# Designing a minibinder against ribosomal protein bS20

One valine in the last helix of bS20 has three of the starting binder's leucines pressed against it. It belongs to a largely hydrophobic surface on our target, a protein of the bacterial small ribosomal subunit.

Target: MANHKSAIKRNRQNEKKYERNKAYRTIVKNAIKNVTTEIEAANKDGATLAMKQAEKAISRVASKGVLHKVAASRKISGLAKKVHQLVSAG

Starting binder: SDEETEILIELLKILLRRVKREKFSKKRMKKIMKVLIQILKETDDEEIIFITLKIIKILQKKMN

Structure prediction before any mutation:
């Protein structure tokens, strides 16, 4: 019976960790959205602040190993092609 | 896949070095910025985001 109670306690701790990690991922996503929004609006001061906040958020999350997001392979390949064109232009 | 992700990371590192060391026209910097914004919208990889933000910071300073 003690092992059963310990298993219940660990499952509740795992649920809290999962929800906390989800919250961190949401914070990073929103911070990145703020960066893109401010840059597209040509708000230089807002973009600077948003980029600083995004760097802080993703550095914090990276140290916790929270981001295991699977990006679609076709999107990554398309982006790599575009960056290759940028670095190849003289 | 992990291979395509690594390729993108290496290309972004090359781009970062070029924007640090070279002068680009405003037209070219705007073209680069457009691709970097697309990367931020379409990827969740932490290293890709880190490098992309570094490049955007440099371009923002140079375009001012």

That valine is the target's Val83. The binder has 64 residues in three helices: the first lies along the target's last helix, the third meets its middle helices, and the second bridges both regions. All structures and binding effects here are computed, and none is measured. Each step alters the template, meaning the best design so far.

## Step 1: arginine in place of Glu4, methionine in place of Leu11, leucine in place of Lys41

On the target, Glu4 touches Ile76 and hydrogen-bonds to Ser77, Leu11 rests on Ala80, Val83 and His84, and Lys41 touches Thr36 and pairs with Glu40. The binder with these substitutions is predicted to underperform the template. Arg4 shifts to the target's Ser73, Met11 loses Ala80, and Leu41 cannot form the salt bridge. Any of these could be responsible.

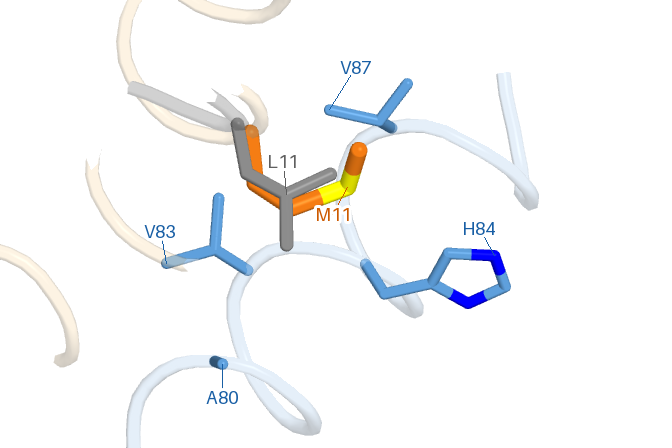
Methionine in place of Leu11 near the target's Ala80, Val83 and His84, with the old side chain gray, the new one orange and target residues blue. In every panel, a dashed line is a polar contact in that particular model; the discussion ignores those that don't recur across predictions.

## Step 2: tyrosine in place of both Leu15 and Arg18, proline in place of Glu42

Leu15 lies on the target's Val87, Arg18 hydrogen-bonds to the backbone of Val87 and Ala89, and Glu42 grazes Lys75 and Leu79. The variant shows much poorer predicted binding, with no reliable placement on the target. Two rings may crowd the first helix's contact, and proline may disrupt the second helix.

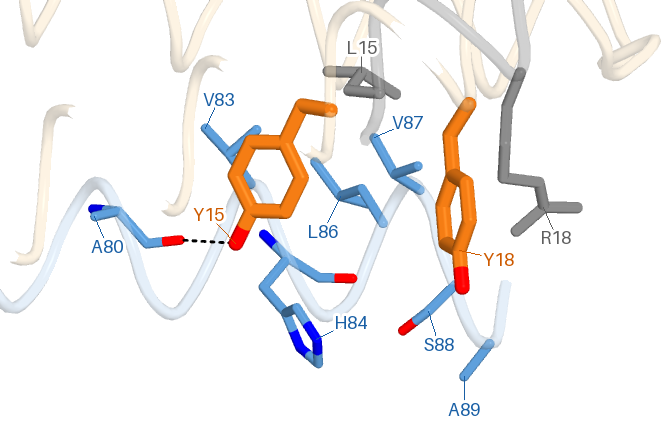
Tyrosines in place of Leu15 and Arg18, near the target's Val83, Val87 and Ala89.

## Step 3: glutamate in place of Gln38

Gln38, in the second helix, touches the target's Leu79 and hydrogen-bonds to Lys82. The modelled hold is neither tighter nor looser, so the template stays. Glu38 keeps both neighbors and forms a salt bridge with Lys82, perhaps gaining little because water competes for the charges.

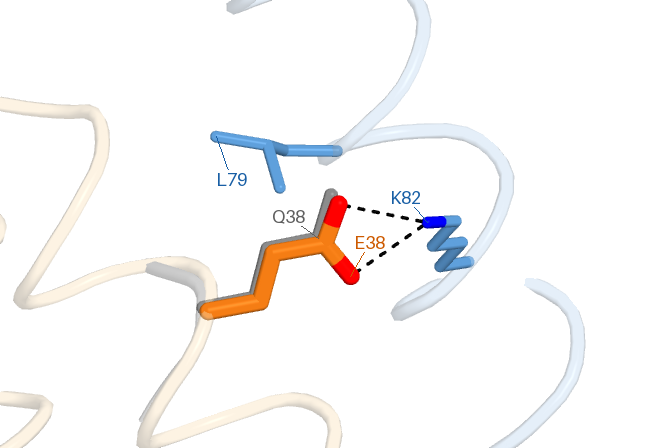
Glutamate in place of Gln38, beside the target's Leu79 and Lys82.

## Step 4: aspartate in place of Glu46

Glu46, at the start of the third helix, only brushes the target's Ile58, Ala62 and Leu67. The variant gains predicted affinity and becomes the template. Asp46 pairs with the target's Arg25, touches Leu67 and hydrogen-bonds to the backbone of His68. The binder's Asp44 also engages Arg25 and His68, so the shorter side chain probably lets this whole corner settle closer.

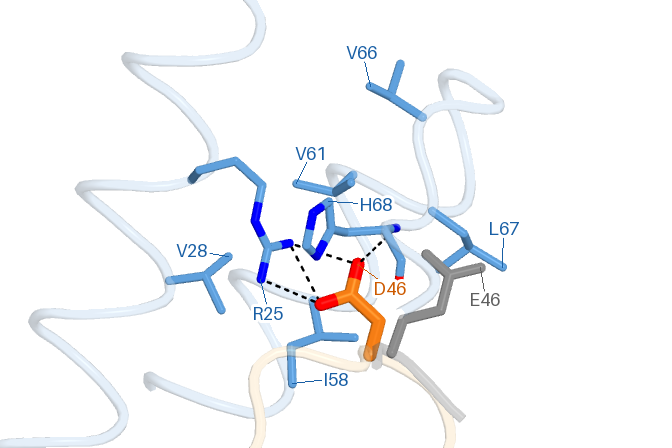
Aspartate in place of Glu46, near the target's Arg25, Leu67 and His68.

## Step 5: methionine in place of Leu8, phenylalanine in place of Leu15, tyrosine in place of Leu40

These leucines cover the target's Ile76, Leu79, Ala80 and Val83 (Leu8), Val87 (Leu15), and Ile32 and Thr36 (Leu40). This binder is predicted to fall far short of the template, and its position is uncertain. Longer or bulkier side chains may spoil the close fit between helices.

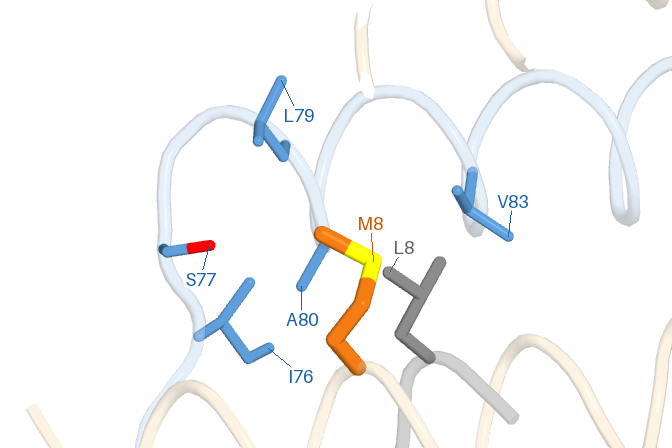
Methionine in place of Leu8, near the target's Ile76, Leu79, Ala80 and Val83.

## Step 6: valine in place of Ile14, tyrosine in place of Ile39, leucine in place of Thr43

Ile14 meets the target's Val87, Ile39 meets Leu79, and the loop residue Thr43 skims Ile76 and Leu79. The variant shows far weaker computed binding and yields no trustworthy complex. Crowding around the target's Leu79 is one possible cause.

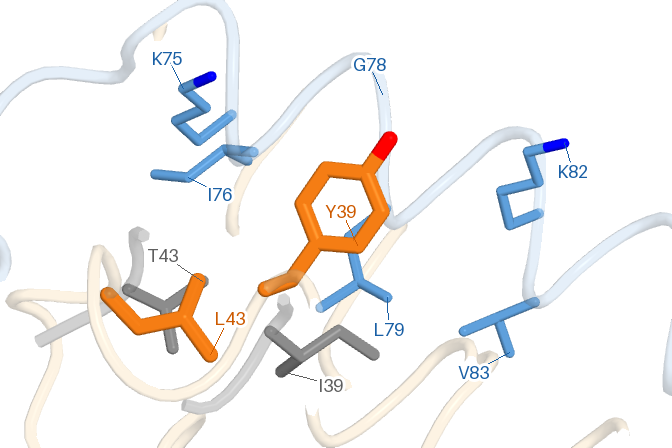
Tyrosine in place of Ile39 and leucine in place of Thr43, near the target's Ile76 and Leu79.

## Step 7: alanine in place of Leu11, isoleucine in place of Leu40, aspartate in place of Glu42

Leu11 spans the target's Ala80, Val83 and His84, Leu40 covers Ile32 and Thr36, and Glu42 hardly reaches Lys75. The predicted hold is much looser. Ile40 keeps its contacts and Asp42 pairs with Lys75, but Ala11 retains only Val83, and the binder's Asp44 loses Arg25. A gap left by the small alanine is a plausible contributor.

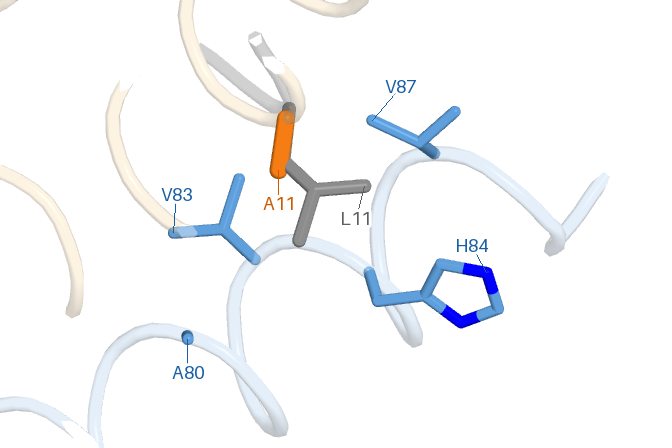
Alanine in place of Leu11, facing the target's Ala80, Val83 and His84.

## Step 8: tyrosine in place of Leu8

Leu8 nestles among the target's Ile76, Leu79, Ala80 and Val83. The substitution brings a loss in predicted affinity. Tyr8 touches only Ala72 and Ala80, while the binder's Leu11 and Leu12 both leave Val83. The ring seems too large for this spot, displacing the first helix.

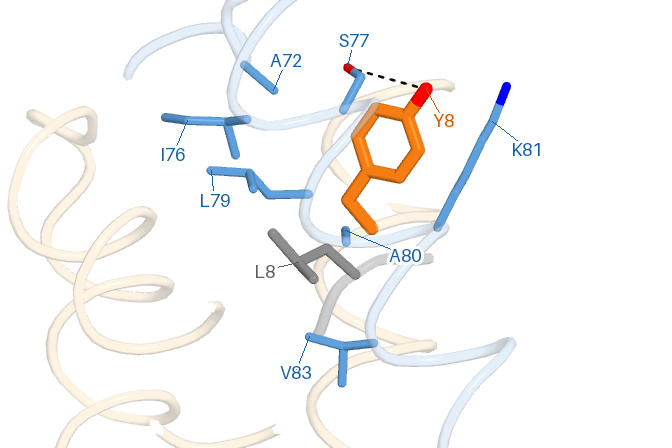
Tyrosine in place of Leu8, near the target's Ala72, Ala80 and Val83.

## Step 9: serine in place of Glu4, leucine in place of Ile39, glutamate in place of Asp46

Glu4 bonds to the target's Ser77, Ile39 touches Leu79, and Asp46 engages Arg25, Leu67 and His68. This binder is expected to underperform the template. Ser4 and Leu39 keep their partners, but Glu46 retains only Leu67, and the binder's Leu8 slips off Ile76 and Leu79. Undoing step 4 probably explains part of the loss.

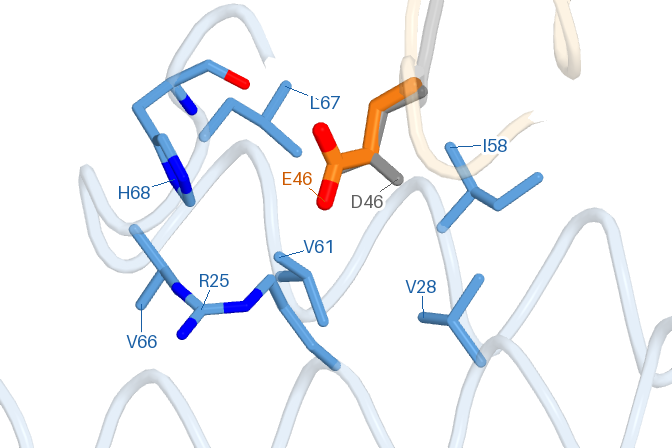
Glutamate in place of Asp46, near the target's Arg25, Leu67 and His68.

## Step 10: aspartate in place of Glu4

Glu4, early in the first helix, hydrogen-bonds to the target's Ser77. The variant shows essentially unchanged predicted binding and is set aside. Asp4 makes the same bond and rests against the serine, so either acid apparently serves.

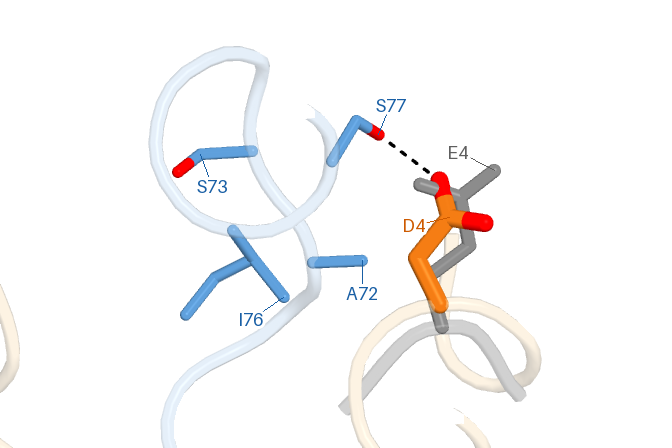
Aspartate in place of Glu4, beside the target's Ser77.

## Step 11: phenylalanine in place of Leu40, asparagine in place of Lys41, tyrosine in place of Asn64

Leu40 and Lys41 share the target's Thr36 and reach Ile32 and Glu40, respectively, while the terminal Asn64 touches Lys44. The computed hold is far looser. Tyr64 stays on Lys44, but Phe40 keeps only Ile32 and Asn41 has no lasting partner. Losing both Thr36 and the salt bridge may unseat the second helix.

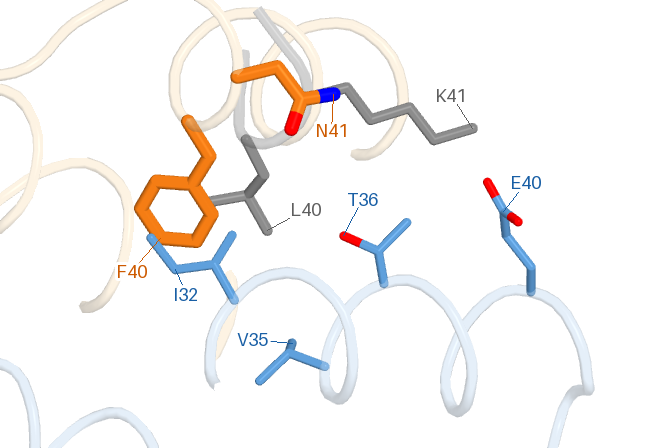
Phenylalanine in place of Leu40 and asparagine in place of Lys41, near the target's Ile32, Thr36 and Glu40.

## Step 12: aspartate in place of Glu4, glutamine in place of Ile14, methionine in place of Phe50

Glu4 bonds to the target's Ser77 and Ile14 touches Val87, while Phe50 has no consistent partner in this template. Predicted affinity rises, and all three substitutions carry forward. Asp4 and Gln14 keep those partners, and Met50 reaches the target's Glu55 and Ile58. Since Asp4 alone changes little, the flexible methionine may be helping, though its effect cannot be separated from Gln14's.

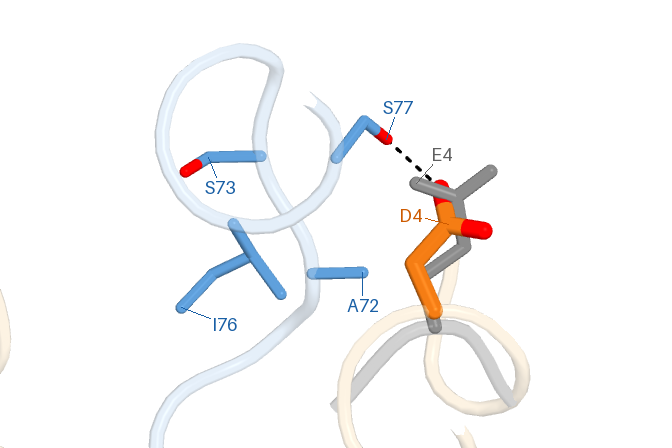
Aspartate in place of Glu4, near the target's Ile76 and Ser77.

## Step 13: glutamate in place of Gln38, leucine in place of Asp46, glutamine in place of Ile49

Gln38 meets the target's Leu79 and Lys82, Asp46 engages Arg25, Ile58, Leu67 and His68, and Ile49 covers Ile32 and Ile58. This binder is predicted to outbind the template and replaces it. Leu46 trades the polar network for the target's Val28, Ile58 and Ala62, while Gln49 keeps only Ile32. The binder's Glu38 and Glu42 pair with Lys82 and Lys75. Burying leucine in a hydrophobic patch plausibly outweighs the lost bonds, although no variant tests it alone.

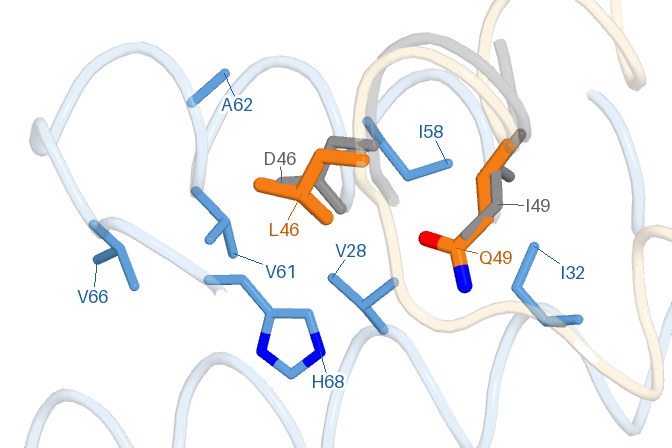
Leucine in place of Asp46 and glutamine in place of Ile49, near the target's Val28, Ile32, Ile58 and Ala62.

## Step 14: arginine in place of Leu16, lysine in place of Arg18, arginine in place of Lys57

Leu16 makes no regular contact, Arg18 bonds to the backbone of the target's Val87, and Lys57 pairs with Glu55. The variant shows about the same modelled binding, so the template stands. Arg16 stays clear of the target, and Lys18 and Arg57 preserve those bonds, suggesting that either basic residue will do.

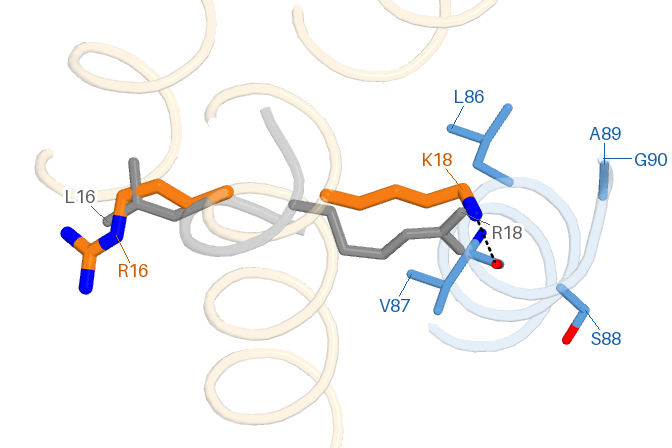
Lysine in place of Arg18 and arginine in place of Leu16, with the target's Leu86, Val87 and Ala89.

## Step 15: glutamine in place of Glu42, phenylalanine in place of Met50, leucine in place of Gln60

Glu42 pairs with the target's Lys75, Met50 lies on Glu55 and Ile58, and Gln60 touches Met51. The predicted hold is looser. Leu60 keeps Met51, but neutral Gln42 gives up the salt bridge and Phe50 keeps only Ile58. Either loss could matter, and the second agrees with step 12.

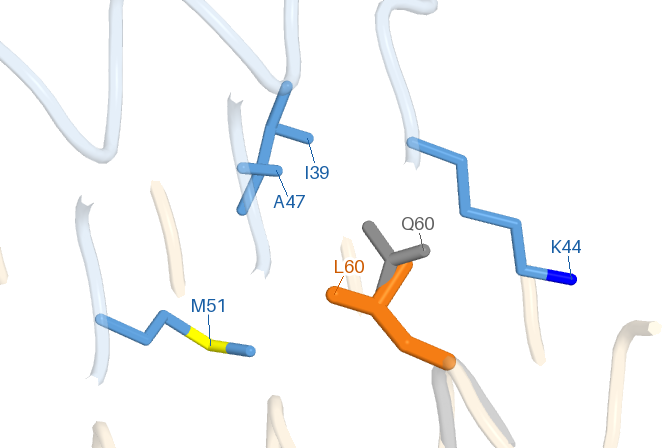
Leucine in place of Gln60, near the target's Met51.

## Step 16: aspartate in place of Gln49, arginine in place of Leu53, methionine in place of Ile56

Along the third helix, Gln49 touches the target's Ile32, Leu53 covers Val35, Ala54 and Glu55, and Ile56 meets Met51. Predicted affinity drops sharply, and no dependable binding arrangement emerges. The likely problem is the cost of burying two new charges against a mostly nonpolar face.

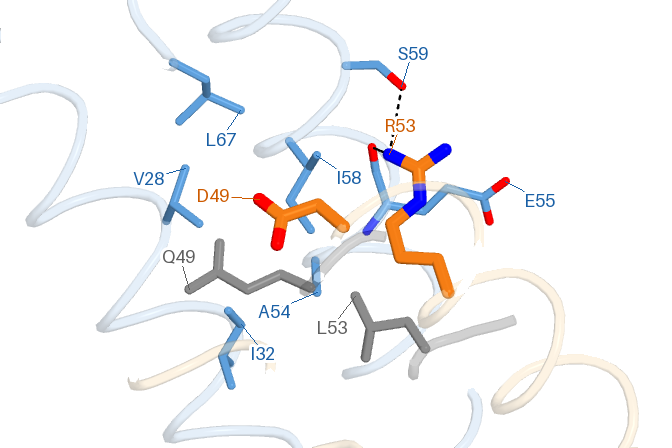
Arginine in place of Leu53 and aspartate in place of Gln49, near the target's Ile32, Ala54 and Glu55.

## Step 17: phenylalanine in place of Arg28

Arg28, in the second helix, bonds to the backbone of the target's Leu86 and touches Ala89. This binder is predicted to roughly match the template and is not kept. Phe28 lies against both residues, so nonpolar contact may offset the missing hydrogen bond.

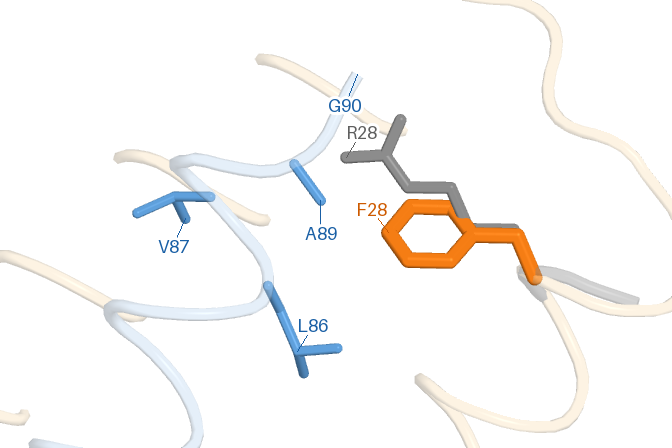
Phenylalanine in place of Arg28, beside the target's Leu86 and Ala89.

## Step 18: arginine in place of Lys26, leucine in place of Ile58, glutamine in place of Asn64

The binder's Lys26 and Ile58 sit away from the interface, while Asn64 hydrogen-bonds to the target's Lys44. The variant shows little change in computed binding, and the template stays. Arg26 and Leu58 remain uninvolved and Gln64 only grazes Lys44, so that terminal bond seems dispensable.

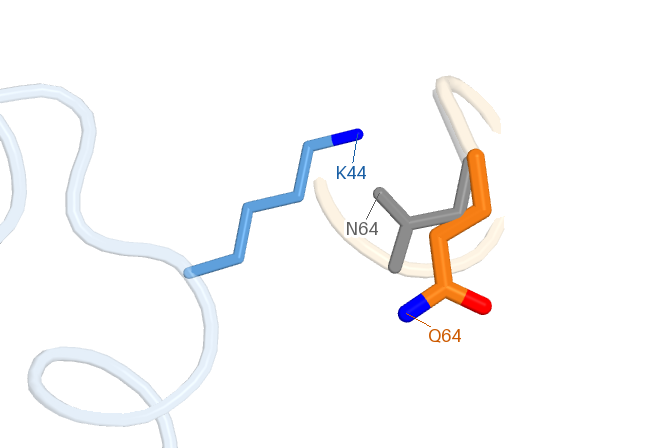
Glutamine in place of Asn64, near the target's Lys44.

## Step 19: methionine in place of Arg28

Arg28 caps the backbone of the target's Leu86 and leans on Ala89. The predicted hold is about the same, so arginine remains. Met28 touches only Leu86, again suggesting a tolerant position at the edge of the site.

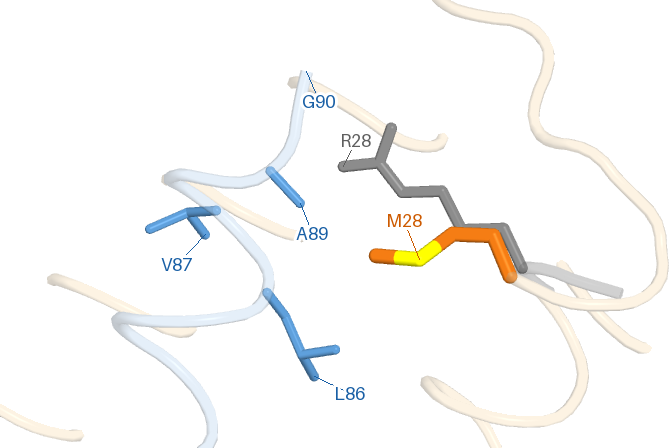
Methionine in place of Arg28, near the target's Leu86 and Ala89.

## The resulting design

The best design comes from step 13 and is predicted to bind far better than the starting binder, with a confidently modelled interface. It carries Asp4, Gln14, Glu38, Leu46, Gln49 and Met50.

Final binder: SDEDTEILIELLKQLLRRVKREKFSKKRMKKIMKVLIEILKETDDLEIQMITLKIIKILQKKMN

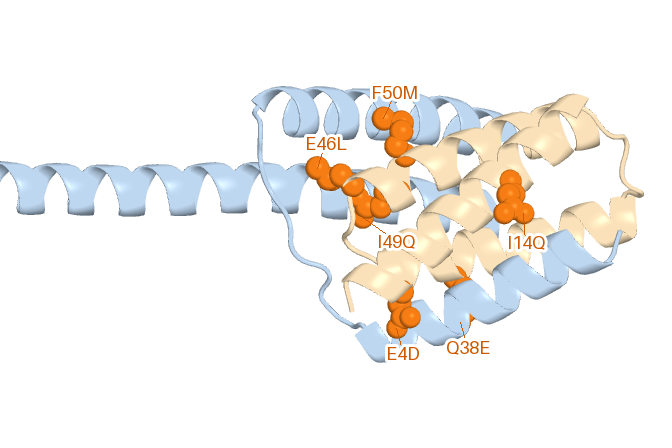
The final complex, with the target pale blue, the binder pale orange and side chains that differ from the start as orange spheres.

## What bS20 wants from a binder

The predictions favor medium-sized aliphatic side chains on two target surfaces. The last helix, from Ile76 to Val87, takes the binder's Leu8, Leu11, Leu12 and Leu15. The middle helices, including Val28, Ile32, Val35 and Ile58, take the binder's Leu40, Leu46, Met50 and Leu53. Position 46 can follow either of two routes: aspartate toward the target's Arg25 and His68, or leucine toward the hydrophobic patch, as in the best design.

Around these surfaces, the favored design pairs binder Glu38 and Glu42 with target Lys82 and Lys75, and binder Lys41 and Lys57 with target Glu40 and Glu55. An added salt bridge alone need not improve predicted binding, and binder positions 4 and 28 tolerate some variation.

The predictions argue most directly against tyrosine at binder position 8. On the weaker evidence of combined substitutions, they also disfavor rings at 15, 39 and 40, alanine at 11, proline at 42, and charges at 49 and 53.